Target, a bacterial CBS domain-containing protein (possibly a single domain of it): MQEGPNMKANEIMTKDVLSVDENISVKEAVQIMAKHNVGALIVQTPKPTFGIFTQGDLVARVIAEGKDLEKTKIKDVMTETVQCAQAEDSIDELTKIMYEQNVRYLPVMDGRKLVGIISTTDLFRLTFRAAEGYQEEVI

Starting design, an 89-residue minibinder: MSKLKKLVRLLKRLAKFIKQEFKDAQKNYEIAEEVYQKNSSSSSSGSSGSDSKKSLLLILEILEGNMEKYEKPFDEVLKALKKVLEELE

Predicted starting complex, target first:
């Protein structure tokens, strides 16, 4: 039986990963992100790997550079080298990866298969619940 | 003992990370808002409007929502960390 911060990625991840075609425009991506209230999209590519488009990419690579939202395709501004977590990674390991790699979204892999995604806000909520429960047990 | 110390270490790491994330989220919003204001002042919109303005408003909404996602959890984590640290001493 695992305690608080020992929860695993596959226990906390969002399983319904929202993905899009690499050829959609930034405008279309923004509409999808807003509609689904998500800060990142998995991007399907012809390669065996996938990309990710985050709100950080949106600001740094689109907005700050003054790129046209309708004419710019996601493949031109997405993150191509995607840092991923493994299904069995603990909360502590996930937090370390996110901090050290400066990433806010971790796709979760089971072997080579994409099975979910975790955000920093997911980790914050779960860590807070663990701390809250632990304090009630001790106090 | 070691379990409580592990929790403290995790909470400290998360608190530091959340603080940086909140600052970054604020910066991102400010960048997008500046671009939105430039876009608004450089063009007049009719009824068929500028799709660019609608897209920029959606971006501001996304970024504002992201800031809100960090603000409350950050306060809660800090309160929890303070309480746990007081019990360790």
């Amino acid at each position: 039986m695992q305690e608080g911060p020992n929860m695993k990625a596959n226990e906390i991840m969002t399983k319904d990963v929202l993905s899009v075609d690499e050829n959609i425009s930034v405008k279309e991506a923004v509409q999808i992100m807003a509609k689904h209230n998500v800060g990142a999209l998995i991007v399907q590519t012809p390669k065996p790997t996938f990309g990710i488009f985050t709100q950080g990419d949106l600001v740094a690579r689109v907005i700050a550079e003054g790129k046209d939202l309708e004419k710019t395709k996601i493949k031109d501004v997405m993150t191509e080298t995607v840092q991923c977590a493994q299904a069995e990674d603990s909360i502590d390991e996930l937090t370390k990866i996110m901090y050290e790699q400066n990433v806010r979204y971790l796709p979760v892999m089971d072997g080579r298969k994409l099975v979910g995604i975790i955000s920093t806000t997911d980790l914050f909520r779960l860590t807070f619940r663990a701390a809250e429960g632990y304090q009630e047990e001790v106090i | 003992m070691s379990k409580l110390k592990k929790l403290v270490r995790l909470l400290k790491r998360l608190a530091k990370f959340i603080k940086q994330e909140f600052k970054d989220a604020q910066k991102n919003y400010e960048i997008a808002e500046e671009v939105y204001q430039k876009n608004s002042s450089s063009s007049s919109s009719g009824s068929s409007g500028s799709d660019s303005k609608k897209s920029l408003l959606l971006i501001l909404e996304i970024l504002e929502g992201n800031m809100e996602k960090y603000e409350k959890p950050f306060d809660e984590v800090l309160k929890a960390l303070k309480k746990v640290l007081e019990e360790l001493e």

The binder's two helices span two mostly helical regions of the target. One includes target M98, Y99, F124 and F128, bordered by the charged D92 and R104. The other includes target V30, A34, V59 and I63, with K27 and E70 at its edge. Every structure and binding outcome here is computed, and none is measured. Mutations are always in the binder, and each design is compared with the baseline, the best design up to that point.

With L10→F/E87→W, the binder is predicted to grip the target better. Position 10, in helix 1, trades target T127 for P5 and I91, while the tryptophan in helix 2 keeps target I139 and adds V138. Either ring could bury more nonpolar surface, but their effects are not separated. Both enter the baseline.

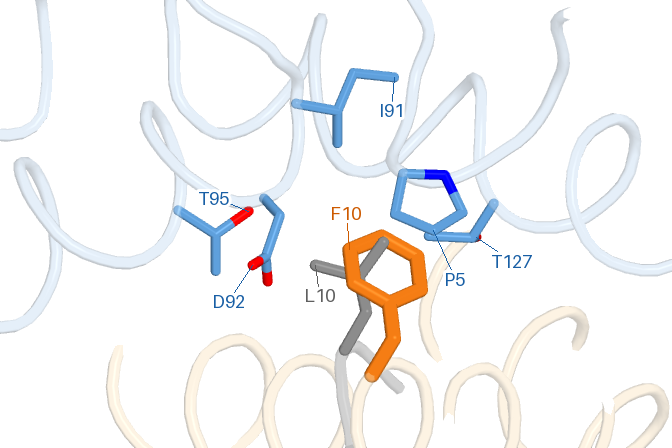
L10→F near target P5, I91 and T127, with the old side chain gray, the new one orange and target residues blue. Dashes in these pictures mark polar contacts in a single prediction; the text goes by what most predictions agree on, which may be fewer bonds.

The predicted effect of L7→V/R13→H on binding is a reduction. Valine still meets target Y134, but histidine gives up the arginine's salt bridge to target D92 and its contact with T95. Leaving position 13 without a steady partner is a plausible cost, and neither mutation is kept.

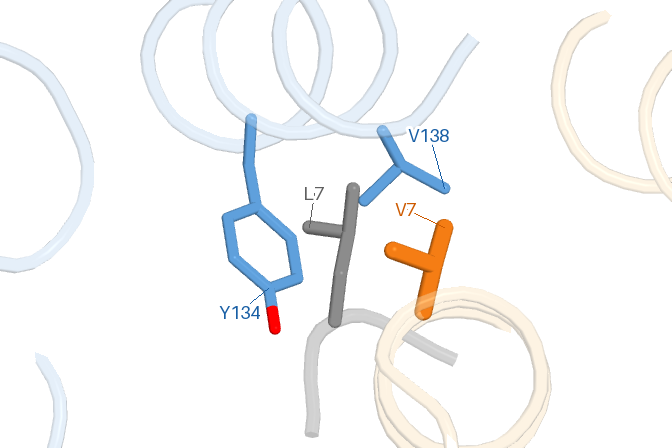
L7→V beside target Y134 and V138.

L7→T/F17→L/L63→Y is predicted to hinder binding severely. In the baseline, these positions meet target Y134, the surface around M98 and Y99, and Q55 and V59, respectively. The mutant cannot be placed reliably on the target, so no contacts explain the loss, and the design is dropped.

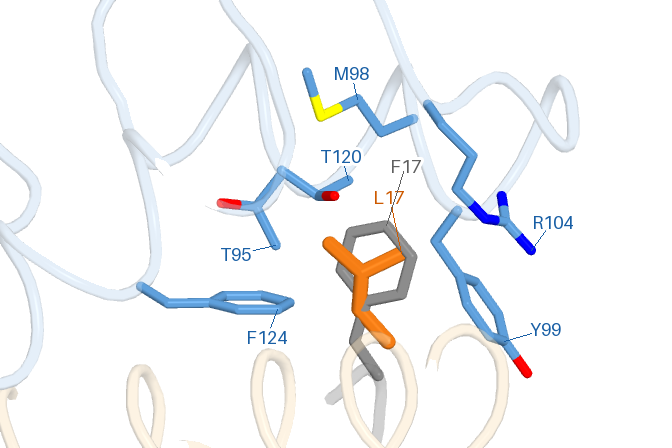
F17→L among target M98, Y99, T120 and F124.

For D51→S, predicted binding stays put. Serine removes a negative charge near target E70 and hydrogen-bonds to target K27 and E70. The chemistry looks favorable, but solvent-exposed hydrogen bonds may be worth little, and the baseline keeps D51.

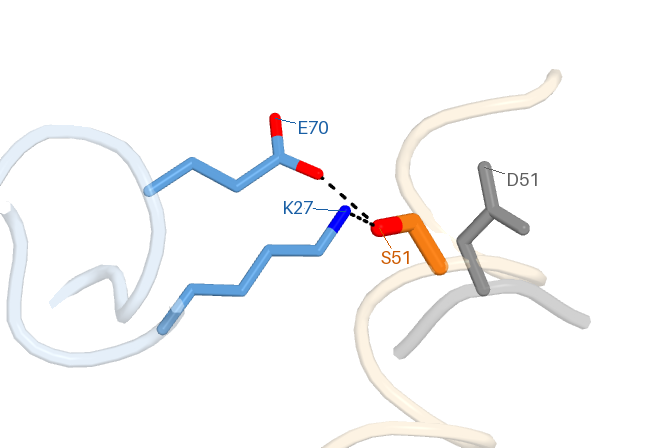
D51→S with target K27 and E70.

With F10→N/F17→L/E21→S, predicted affinity improves. Asparagine leaves target P5 and I91 and only grazes D92 and T95. Leucine keeps target M98, Y99 and T120, losing T95 and F124 but adding R104, and serine replaces the salt bridge to target R104 with a hydrogen bond. Smaller side chains may let helix 1 seat more comfortably. All three are carried forward, which suggests that L17 alone did not cause the earlier severe loss.

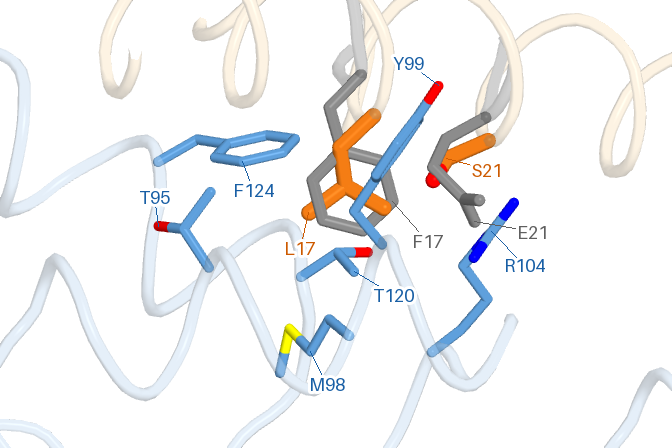
F17→L/E21→S facing target M98, Y99, R104 and T120.

With V35→K/S55→L/L63→H, the modelled grip is far worse. Lysine still touches target I63, leucine rests against target K27 and L69, and histidine retains target Q55 and V59. The contacts explain little, though two polar side chains now face hydrophobic surface, where shedding water could be costly. The baseline stands.

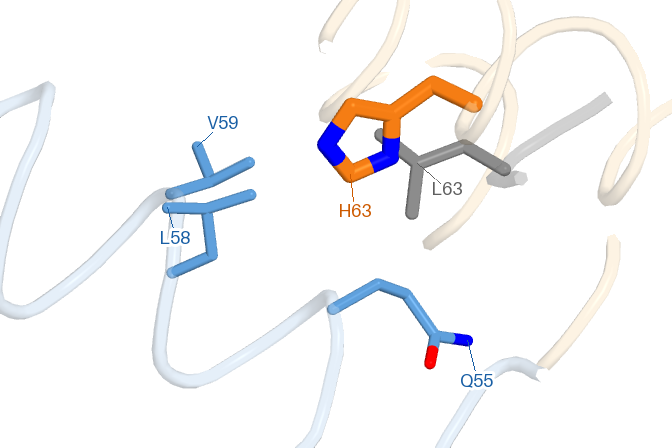
L63→H against target Q55, L58 and V59.

The computed effect of L17→P/N28→Q is weaker binding. Glutamine preserves the contact with target V59, but proline keeps only target T120, abandoning M98, Y99 and R104. The binder shifts and loses its salt bridges to target R104 and K27. Proline, which lacks a backbone NH, probably distorts helix 1, and the pair is discarded.

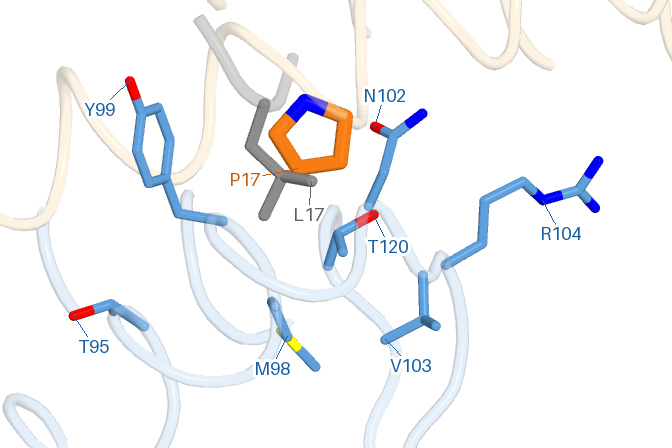
L17→P near target M98, Y99, R104 and T120.

I18→L is predicted to be binding-neutral. Both isomers lie against target F124, which apparently accepts either shape. I18 stays.

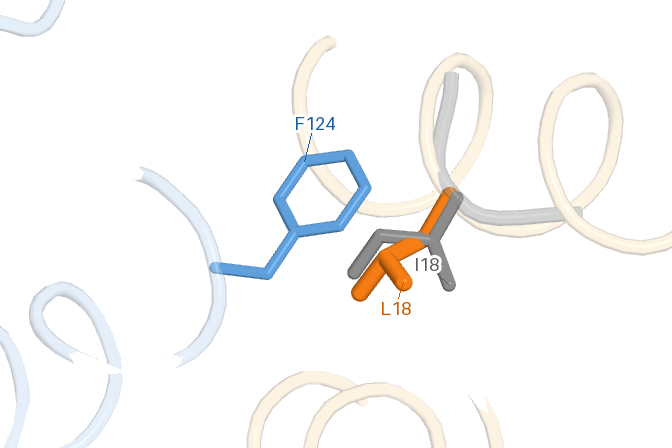
I18→L next to target F124.

For L7→I/L14→I/S21→E, predicted binding goes down. Position 7 moves from target Y134 to A130 and A131, position 14 adds target L123, and glutamate restores the salt bridge to target R104. Meanwhile, binder Y70 and E76 lose target T120 and F128. The β-branched isoleucines may suit the helix less well, or the longer glutamate may crowd the interface. None is retained.

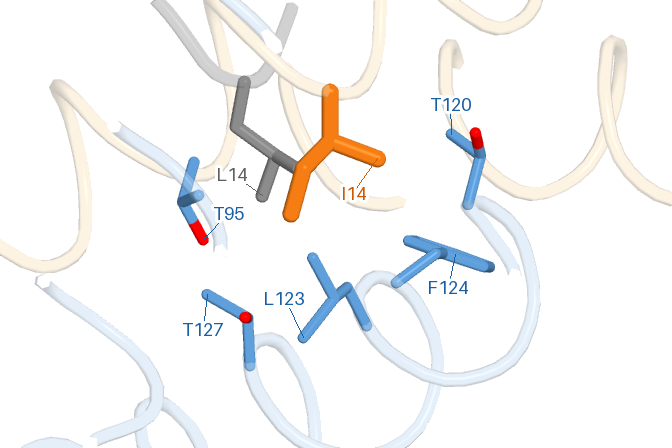
L14→I among target T95, L123, F124 and T127.

With K3→M/K83→F, computed affinity is maintained. Position 3 has no lasting partner before or after, and position 83 only brushes target Q135. Hydrophobic side chains seem to have little to bury here, so both lysines remain.

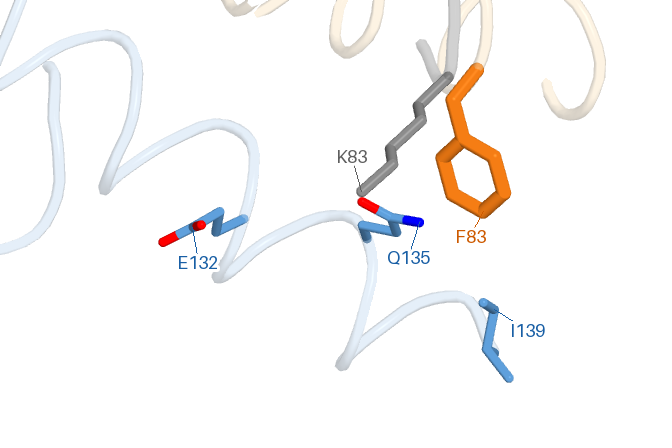
K83→F near target E132, Q135 and I139.

With E76→R, the predicted grip is about the same. Arginine keeps the contact with target F128 and adds a salt bridge to E132, but water may screen such a pair. The mutation is not adopted.

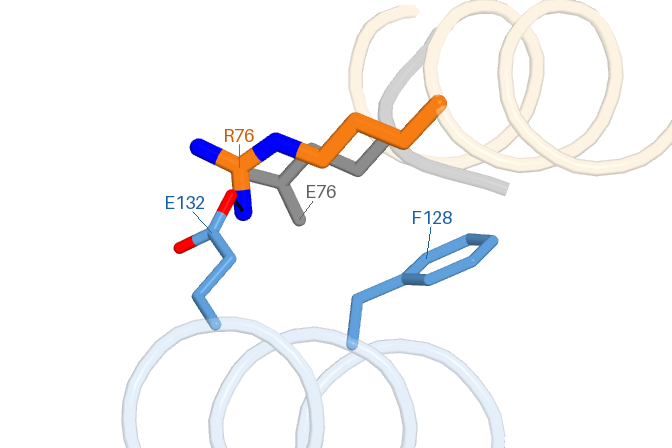
E76→R with target F128 and E132.

The predicted effect of P73→Y is an improvement. Proline touches target F124, whereas tyrosine covers both F124 and T121. In helix 1, binder Q20 also gains a contact with target Y99 and a hydrogen bond to R104. The benefit belongs to this single mutation, and may come from the larger ring, from removing a proline within helix 2, or from both. Y73 joins the baseline.

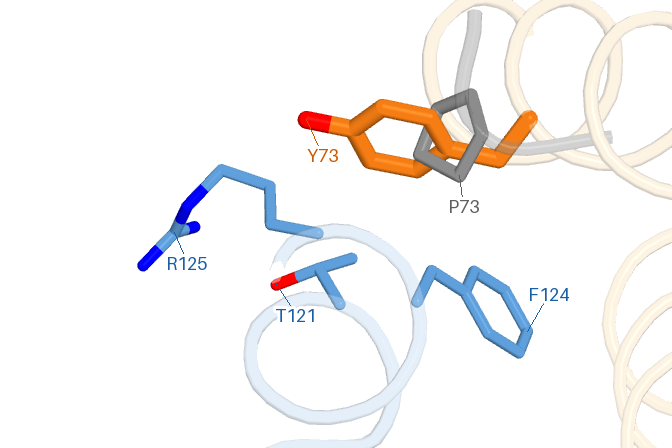
P73→Y beside target T121, F124 and R125.

R13→Y/D51→S/I62→M is predicted to help binding. Tyrosine gives up the salt bridge to target D92 but lies along T95, K96 and Y99 and hydrogen-bonds to E100, while binder N10 picks up a hydrogen bond to D92. Serine again bonds to target K27 and E70, and methionine keeps target A34 while exchanging Q55 for M33. Since D51→S was neutral alone, the tyrosine's broad contact or the methionine's flexible reach is the likelier source. All three are kept.

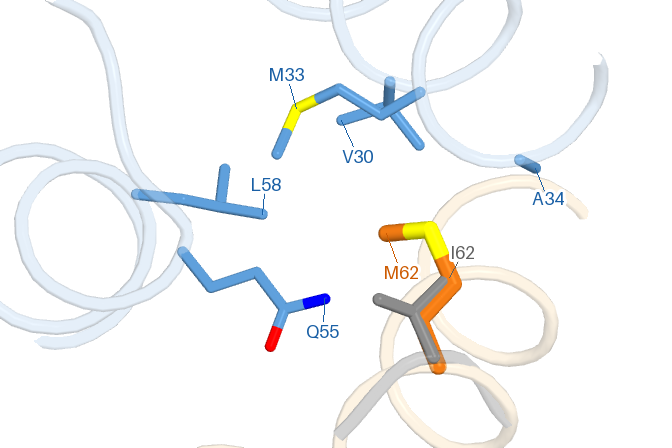
I62→M near target M33, A34 and Q55.

For K6→R/N28→W/V77→A, modelled binding holds level. Arginine leaves target P5 for a salt bridge with D92, tryptophan extends from target V59 to Q55 and G56, and alanine sits closer to target F124. Binder L7, L14 and L17 each lose a partner, perhaps offsetting the gains, and the baseline is unchanged.

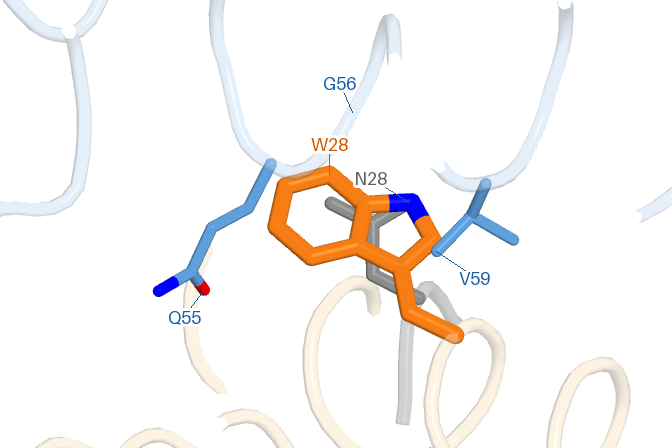
N28→W over target Q55, G56 and V59.

With K6→R/I59→V, predicted affinity is unchanged. Arginine here touches target P5, as lysine does, and valine keeps target V30 and L58 but no longer reaches L69. Both substitutions preserve the local chemistry, and neither is taken up.

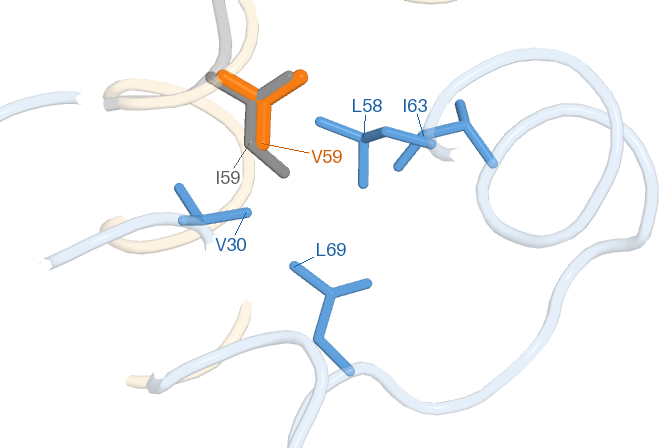
I59→V among target V30, L58, I63 and L69.

With Q20→E/N28→W/A80→M, the binder is expected to hold the target less well. Despite its complementary charge, glutamate hardly reaches target R104, losing the glutamine's hydrogen bond and its contact with target Y99. Tryptophan again covers target Q55, G56 and V59, and methionine adds target A131 to F128. As W28 appeared in a neutral design, the loss of Q20 or crowding at position 80 seems the likelier cause. The design is set aside.

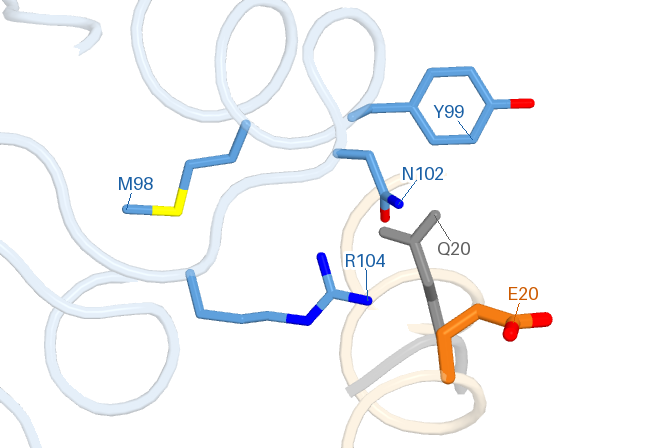
Q20→E near target Y99, N102 and R104.

The modelled effect of I59→V alone is neutral. Target V30 and L58 again remain in contact while L69 is lost, suggesting that the reach to L69 is dispensable. The baseline retains isoleucine.

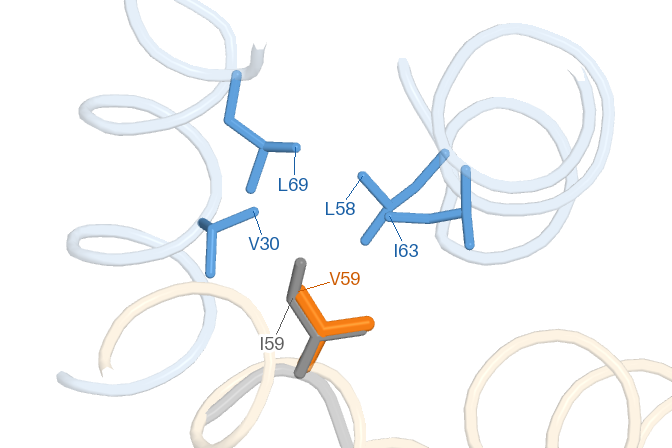
I59→V with target V30, L58 and L69.

K6→I/V35→N/L63→I is predicted to hinder binding. Position 6 loses target P5, a polar asparagine now faces target I63, and binder position 63 keeps target Q55 but loses V59. Binder K69 and Y70 also part from target T121 and T120. Poorer hydrophobic cover of target V59 and I63 may be responsible, and the mutations are not kept.

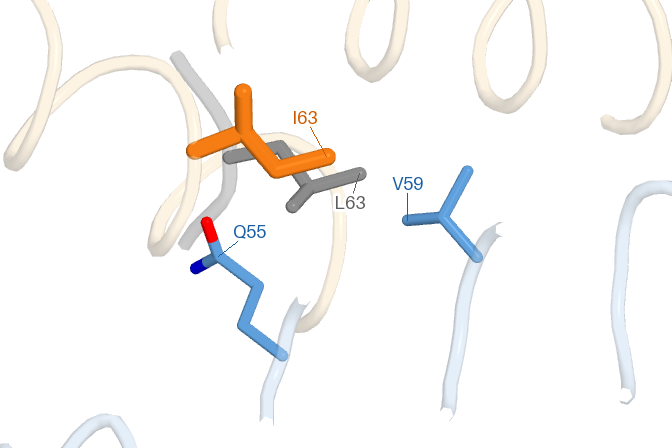
L63→I against target Q55 and V59.

For K6→R/S52→N/L58→I, predicted binding stays where it is. Position 6 still meets target P5, position 52 still only skims target L69, and isoleucine keeps target V30 but loses A34. These modest changes appear tolerated, and the baseline stands.

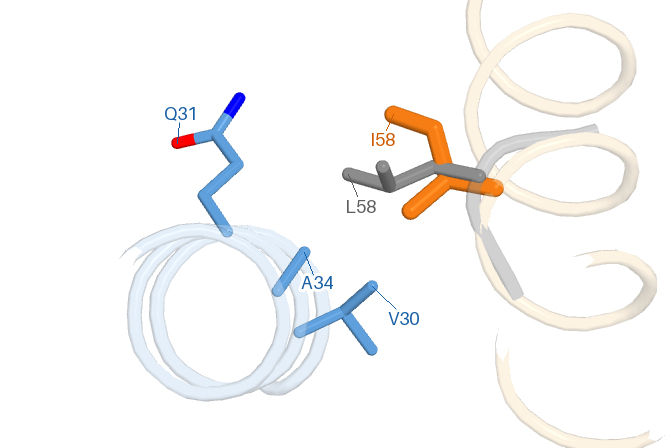
L58→I near target V30, Q31 and A34.

The best design overall carries L10→N/R13→Y/F17→L/E21→S/D51→S/I62→M/P73→Y/E87→W. It is predicted to bind far better than the starting design, with a confidently modelled interface.

Final sequence: MSKLKKLVRNLKYLAKLIKQSFKDAQKNYEIAEEVYQKNSSSSSSGSSGSSSKKSLLLILEMLEGNMEKYEKYFDEVLKALKKVLEWLE

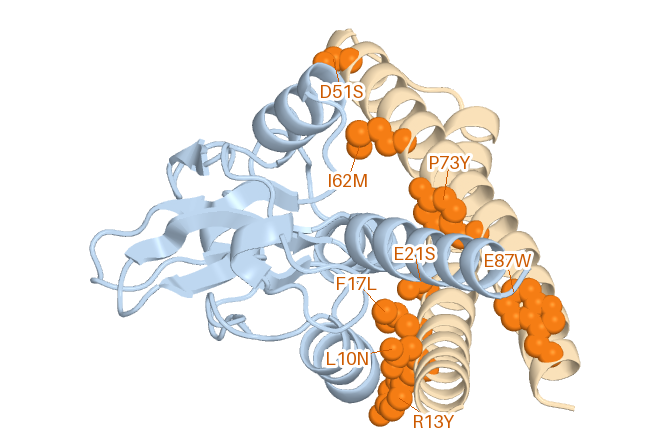
The final complex, with the target pale blue, the binder pale orange and side chains that differ from the start as orange spheres.

The predictions favor hydrophobic and aromatic cover of both target regions. In the first, binder L14, I18 (or leucine) and Y73 surround target F124, with Y73 the only individually demonstrated gain. Binder Y13 and L17 cover target T95 and Y99, and binder L7 and W87 meet target Y134. In the second, the models favor aliphatic side chains at binder positions 31, 35, 58, 59, 62 and 63, with some freedom of shape at 58 and 59. At the polar margins, they favor neutral hydrogen-bonding residues: binder N10 for target D92, and binder Q20 and S21 for target R104, which also pairs with binder D24.

The predictions argue against proline at binder positions 17 and 73. Every design that replaces binder L7, V35 or L63, or introduces glutamate at 20 or 21, also fares worse, although always alongside other mutations. An extra peripheral salt bridge, or hydrophobic residues that scarcely reach the target, bring no predicted gain.